Engineer: The target is a bacterial BolA family transcriptional regulator: MNYVHKIDKLLRECFEPIFLEVIDESELHRGHTGFKEGTQTHFKILISAKIFEKMPRVARERAIHKALGSSIMQDIHALSIKFQ

The starting design is a 73-residue minibinder: GLSIEEIAEILSKDFLKELKKFLEENGNVYDEKKYKLDFMEILFKLIEKHGYQDIVPNVYALYKEVMDIVKSQ

This is the structural model for those sequences.
Amino acid sequence: MNYVHKIDKLLRECFEPIFLEVIDESELHRGHTGFKEGTQTHFKILISAKIFEKMPRVARERAIHKALGSSIMQDIHALSIKFQ
Amino acid sequence: GLSIEEIAEILSKDFLKELKKFLEENGNVYDEKKYKLDFMEILFKLIEKHGYQDIVPNVYALYKEVMDIVKSQ
């Protein structure tokens, strides 16, 4: 499963974003705790969406975690979210 | 301003208390991977309770810091 594509699809379905980019940063963490060769474990999300305009930052992160779901969240080792 | 490490230290005692309560209610099986979203939900509620909603720059990073603290105890 390509998690970049799965995350991108889920976030588009849930939030109808104005801008969305999902970046696999796993190679930037080679040699660090949690790195596994050939897997996607570290992600950066760049996102903007109208529904976030009324939410505090933590509520936006909570909504994104719920949209990704337990299966994806169990497999990732790091997640960084930048709101545009 | 408070760093992630400082916020994690502040929240860690209450987080450990709620973590133990959750585990007692769920069979006393510690499985961080299985319960990751449940543990993060505890953290979200504590962030809100303490009024830290606007100062936490990365909740996942805070979670890892809090977990490191509670696992060292």

Where do they meet?

Analyst: The binder's second and third helices and their connecting loop cover the target's helical residues from Arg57 to Asp75, then loop residues Ile76 and His77 and a strand including Ala78 and Leu79. All structures and outcomes here are computed, so experiments might show something different.

Engineer: I'll name binder residues first and their target partners second. The first candidate has L37M, E41H and V59T. Leu37 rests against Gly69, Ser70 and Met73, Glu41 forms a salt bridge with Arg62, and Val59 contacts Val58 and Glu61. How does it fare?

Analyst: It ranks lower than the start and has no reliable placement. Losing the salt bridge may contribute, but the mutations can't be separated.

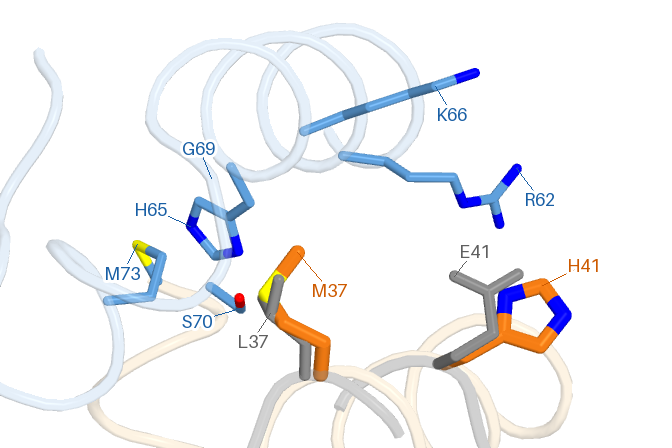
L37M and E41H near target Arg62, Ser70 and Met73, with old side chains gray, new ones orange and target residues blue. These views use one predicted model apiece and draw its polar contacts as dashes; the text counts only contacts that most of the models share.

Engineer: What about L37S with P57F? Leu37 has those same three partners, and Pro57's backbone hydrogen-bonds to Arg57.

Analyst: The pair is predicted to strengthen binding, giving a new working design. Ser37 touches only Ser70, while Phe57 keeps the bond and also lies against target Arg57. Binder Met40 and Asn58 lose contacts. An aromatic ring beside arginine could compensate, though neither mutation is isolated.

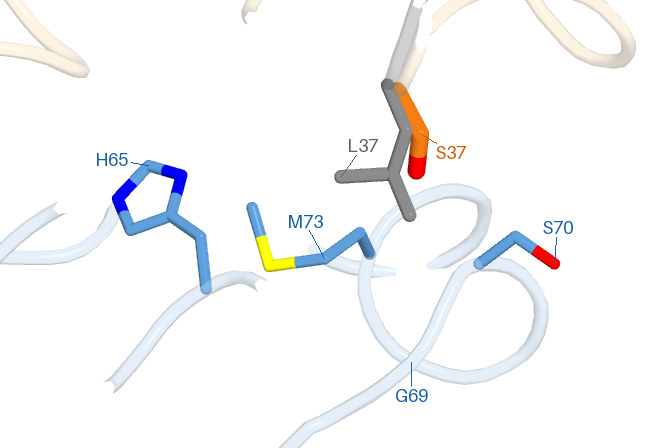
L37S beside target Gly69, Ser70 and Met73.

Engineer: And K36R with Y60F? Lys36 bonds to the backbones of Met73 and Ile76. Tyr60 covers Met73 and Ile76 through Leu79, also bonding to Ile76.

Analyst: They are predicted to be harmless but bring no gain, so neither is kept. Arg36 adds a bond to the target's Gln74 backbone. Phe60 loses the hydrogen bond but retains the packing, suggesting the hydroxyl is dispensable.

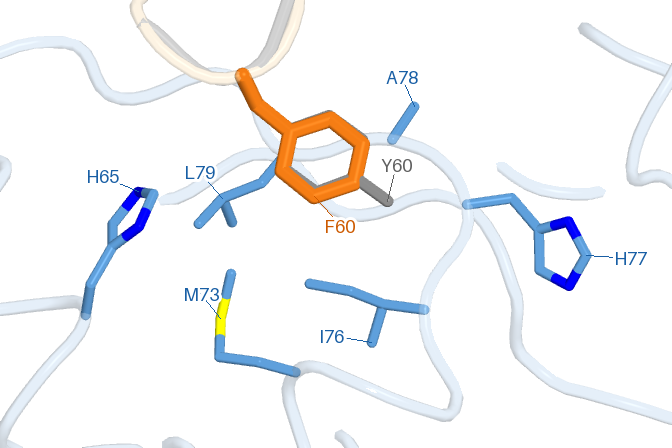
Y60F among target Met73, Ile76 and Leu79.

Engineer: Take K33H and I47V. Lys33 touches Gln74 and pairs with Asp75, and Ile47 meets Val58.

Analyst: This candidate ranks far lower. His33 hydrogen-bonds with Gln74 but lacks the salt bridge, and Val47 still reaches Val58. The lost charge pair is a plausible cause, although the shorter valine may matter too.

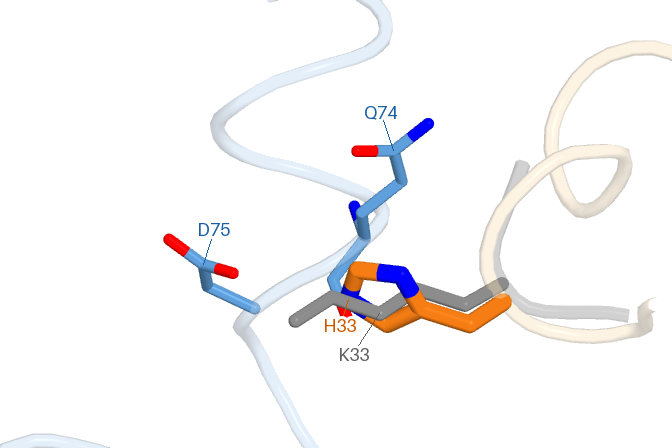
K33H beside target Gln74 and Asp75.

Engineer: How about K33V, K36R and Y60M? The old residues supply the Asp75 bridge, bonds to Met73 and Ile76, and the ring over Met73 and the strand.

Analyst: Together they are predicted to weaken binding. Val33 loses Asp75, Arg36 bonds to Met73 and Gln74, and Met60 reaches only His77 through Leu79. Both the missing charge and the reduced hydrophobic coverage probably cost something.

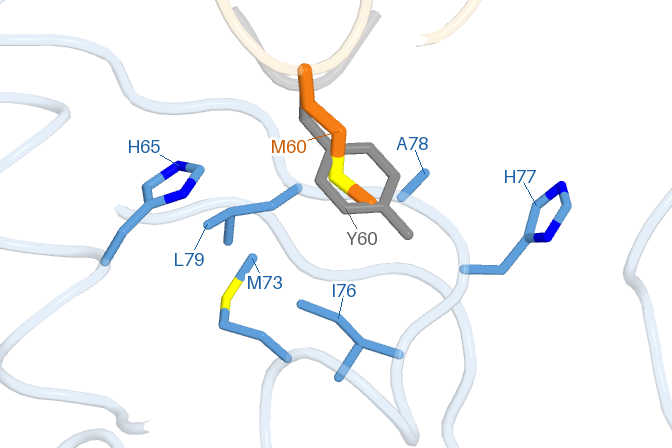
Y60M near target Met73, His77 and Leu79.

Engineer: Suppose K36R and Y60F come with M40N. Lys36 and Tyr60 both engage Met73 and Ile76, while Met40 just grazes His65.

Analyst: That ranks higher and becomes the working design. Arg36 lies along target Ser70, Met73 and Gln74, bonding to the latter two, and Phe60 keeps the ring's packing. Binder Glu32, Lys33 and Ser37 gain contacts. Since the other two mutations were neutral together, M40N makes the difference in this background. Asn40 hardly meets the target, so it may act by letting the helix settle differently.

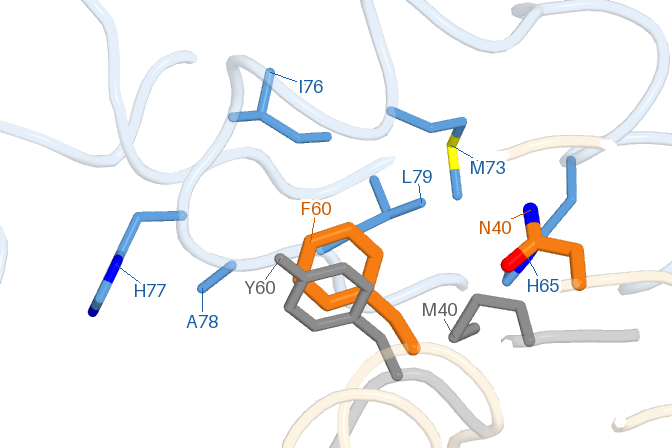
Y60F and M40N near target His65, Met73 and Ile76.

Engineer: What do V56L and Y63S do? Val56 only brushes Arg57 and Val58, and Tyr63 brushes Gln74.

Analyst: They are predicted to be very harmful. Leu56 skims Arg57, Ser63 has no lasting partner, and contacts shift elsewhere. Such marginal contacts don't explain the drop; these positions may support the binder's own fold.

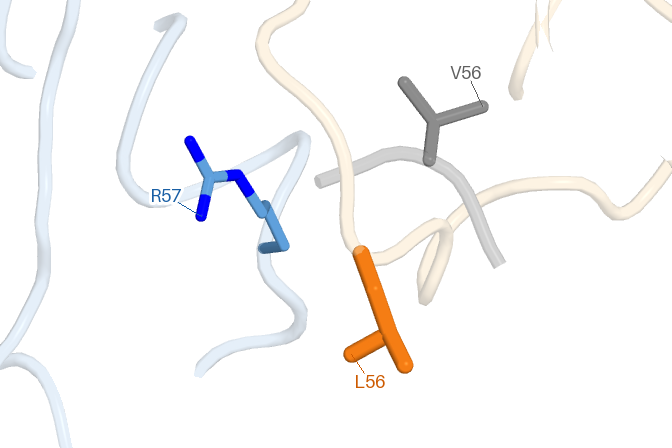
V56L near target Arg57, with the old binder laid onto the new pose.

Engineer: Consider E41D and K64F. Glu41 pairs with Arg62, and Lys64 hydrogen-bonds to His77.

Analyst: The candidate is predicted to bind far more weakly, and its position is uncertain. Aspartate keeps the charge but may fall short, and phenylalanine's side chain cannot replace lysine's hydrogen bonds.

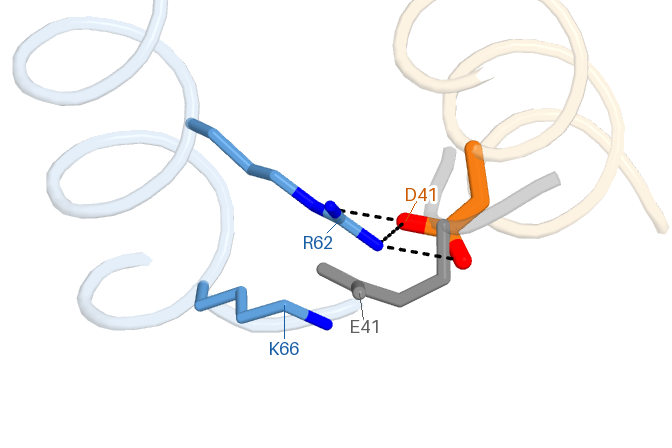
E41D near target Arg62 and Lys66.

Engineer: And Q53R with F60Y? Gln53 grazes Val58, and Phe60 covers Met73 and Ile76 through Leu79.

Analyst: It ranks much lower. Arg53 contacts target Pro56 and Val58, and Tyr60 bonds to the backbones of Ile76 and His77, while binder Lys64 loses its bond to the His77 backbone. The hydroxyl might compete with that lysine, but tyrosine was tolerated earlier, so Arg53 could equally be responsible.

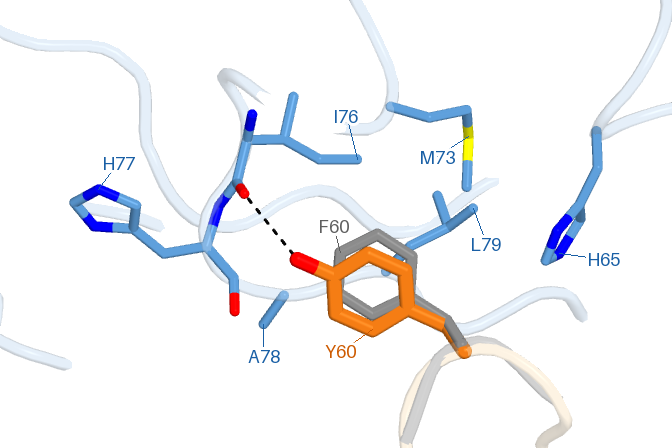
F60Y beside target Ile76 and His77.

Engineer: What of E41I, V59F and K64N? Glu41 holds Arg62, Val59 sits against Glu61 and His65, and Lys64 bonds to His77.

Analyst: These are predicted to weaken binding greatly, leaving no dependable arrangement. Isoleucine removes a charge, phenylalanine may crowd the target helix, and asparagine may lack lysine's reach.

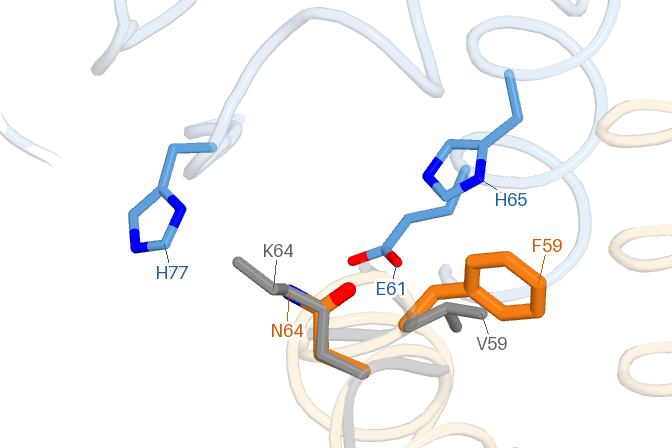
V59F and K64N near target Glu61, His65 and His77, overlaid on the earlier pose.

Engineer: Next are N40L and F57K. Asn40 lightly touches His65 and Met73, and Phe57's backbone bonds to Arg57.

Analyst: The pair ranks far lower, with no trustworthy pose. Lysine next to the target's Arg57 could be repelled, and leucine may undo the benefit of Asn40.

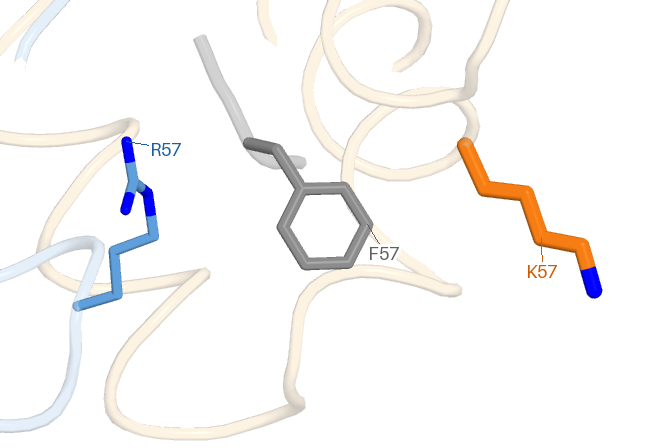
F57K beside target Arg57, overlaid on the earlier pose.

Engineer: How do R36Q, F44L and F57Y fare? Arg36 engages Ser70, Met73 and Gln74, Phe44 lies across Val58, Glu61, Arg62 and His65, and Phe57 bonds to Arg57.

Analyst: They are predicted to be strongly harmful, and the new contacts are unresolved. Leucine probably covers less of the helix than a ring does, though the other mutations may share the blame.

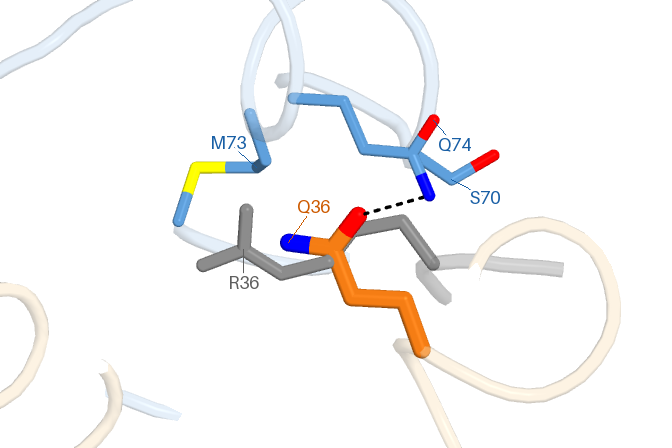
R36Q near target Ser70, Met73 and Gln74.

Engineer: And F44D with F57K, replacing that same ring on the helix and the residue bonded to Arg57?

Analyst: This ranks much lower and can't be placed reliably. Burying aspartate near target Glu61 would likely be costly, and Lys57 again puts like charges together.

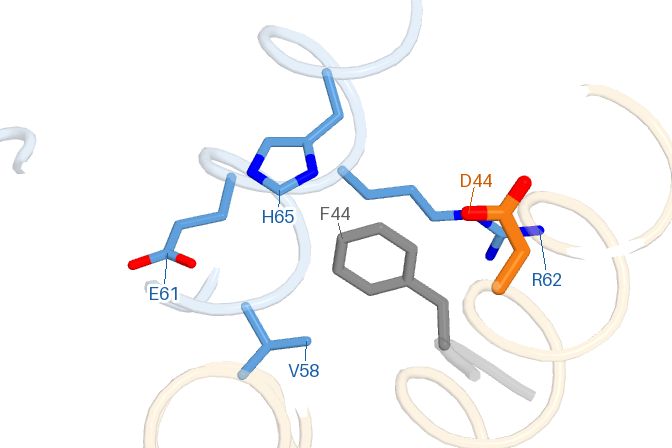
F44D among target Val58, Glu61, Arg62 and His65, overlaid on the earlier pose.

Engineer: What about E41R and F60E? Glu41 bridges to Arg62, and Phe60 covers the patch around Ile76.

Analyst: The prediction is that it binds far more weakly, with no settled geometry. Arginine would face another arginine, and glutamate would bring charge to a largely nonpolar surface.

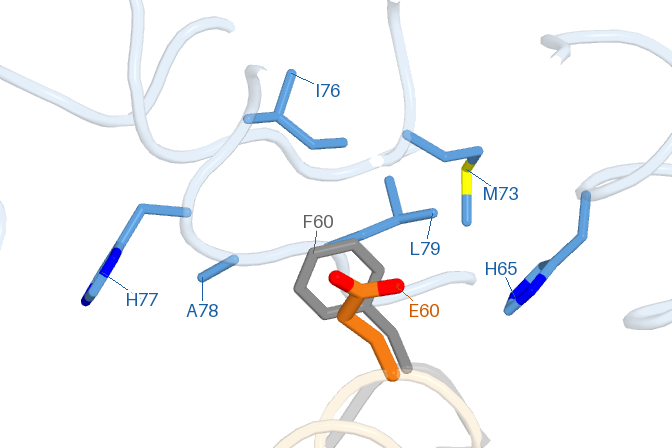
F60E near target Met73, Ile76 and Leu79, overlaid on the earlier pose.

Engineer: Now take N40I, E41Y and F44W. Asn40 skims His65 and Met73, Glu41 pairs with Arg62, and Phe44 spans Val58 to His65.

Analyst: The combination ranks far lower, without a clear binding mode. Tyrosine can't supply the salt bridge, and tryptophan may be too bulky despite being aromatic.

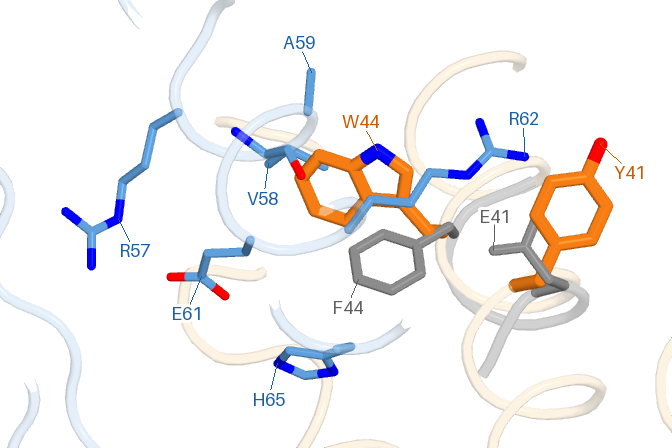
F44W and E41Y near target Val58, Arg62 and His65, overlaid on the earlier pose.

Engineer: And E41R with F60L, at the Arg62 bridge and the Ile76 patch?

Analyst: They are predicted to weaken binding sharply, and the pose is doubtful. Keeping position 60 hydrophobic doesn't rescue a candidate with the charge reversal, though losing the ring could also hurt.

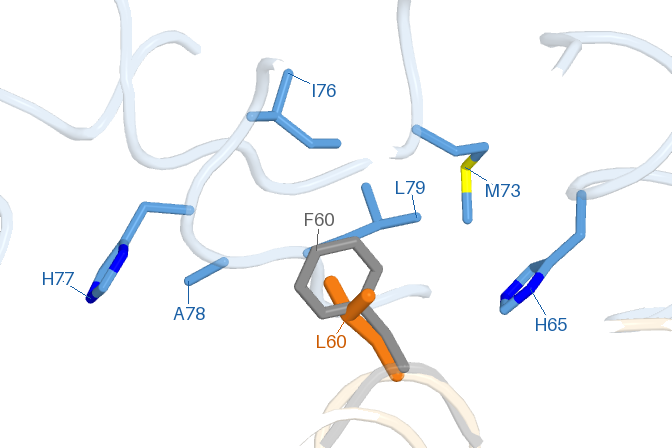
F60L near target Met73, Ile76 and Leu79, overlaid on the earlier pose.

Engineer: What happens with R36K and K64I? Arg36 bonds to Met73 and Gln74, and Lys64 to His77.

Analyst: The candidate ranks much lower, with no credible placement. Lysine served at position 36 earlier, which points toward the lost His77 bonds, but the surrounding sequence has changed since.

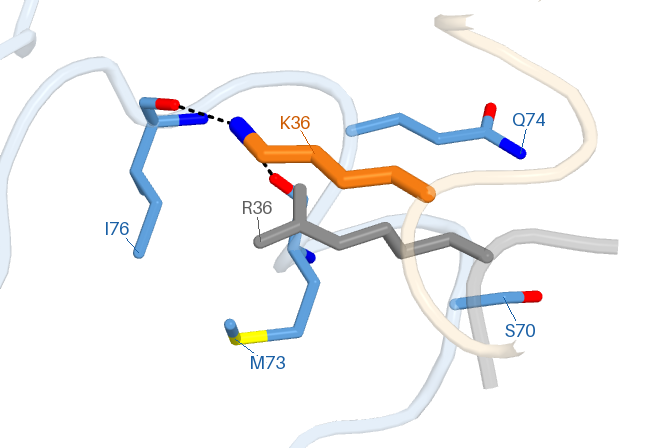
R36K near target Ser70, Met73, Gln74 and Ile76.

Engineer: How about K45D and V59A? Lys45 has no consistent partner. Val59 touches Glu61 and His65, with its backbone bonded to Glu61.

Analyst: These are predicted to be helpful, and both enter the working design. Asp45 forms a salt bridge with target Arg62, and binder Glu41 gains one with target Lys66. Ala59 keeps only the backbone bond. Better charge matching is the likely reason, though alanine's share is unknown.

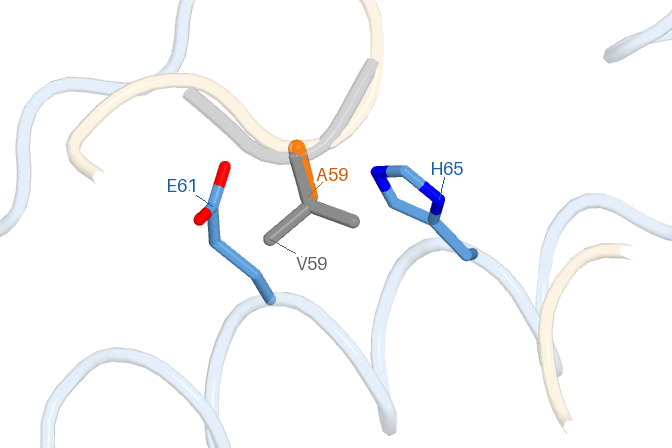
V59A beside target Glu61 and His65.

Engineer: And K34R with N40Y? Lys34's backbone bonds to Ser70, and Asn40 grazes His65 and Met73.

Analyst: That ranks lower. Arg34's backbone bonds to Gln74 instead, and Tyr40 presses against His65 and Met73, while binder Lys33 loses its bridge to Asp75. The larger ring may shift the helix, trading away useful contacts.

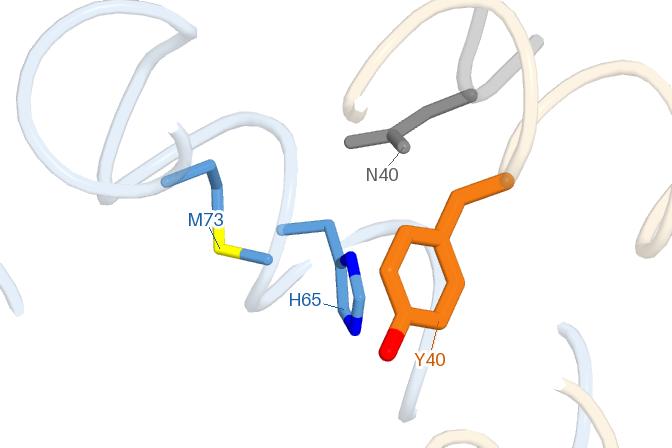
N40Y beside target His65 and Met73.

Engineer: Which design comes out best overall?

Analyst: The one carrying K36R, L37S, M40N, K45D, P57F, V59A and Y60F. It ranks far higher than the start, with a confidently predicted interface: GLSIEEIAEILSKDFLKELKKFLEENGNVYDEKKYRSDFNEILFDLIEKHGYQDIVFNAFALYKEVMDIVKSQ

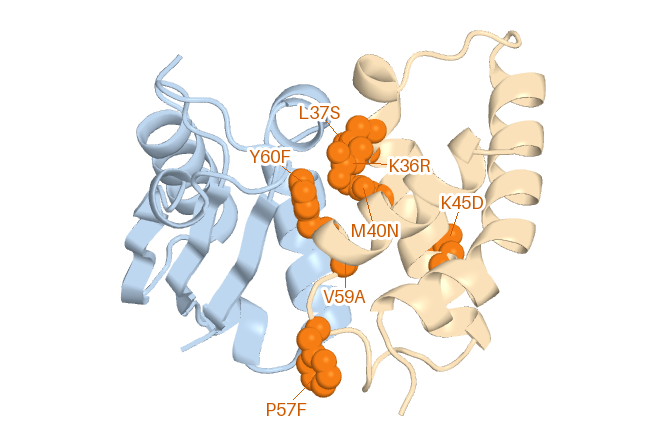
The final complex, with the target pale blue, the binder pale orange and side chains that differ from the start as orange spheres.

Engineer: So what does this target want from a binder?

Analyst: The predictions favor two phenylalanines on the binder: Phe44 across the target helix from Val58 to His65, and Phe60 over Met73 and Ile76 through Leu79. They favor acidic side chains at binder positions 41, 45 and 48, around the target's Arg62 and Lys66. Long basic residues suit the other side, with binder Lys33 reaching Asp75, Arg36 bonding to Met73 and Gln74, and Lys64 bonding to His77. Small polar residues fit at 37 and 40, while binder positions 57 to 59 add hydrogen bonds, two through their backbone.

The predictions argue against replacing Glu41, Phe44 or Lys64, removing the charge at 33, or putting lysine at 57 or large hydrophobic groups at 40. Those warnings all come from combined mutations, so each is an inference. Extra contacts alone don't ensure tighter predicted binding, and positions that scarcely touch the target can still matter.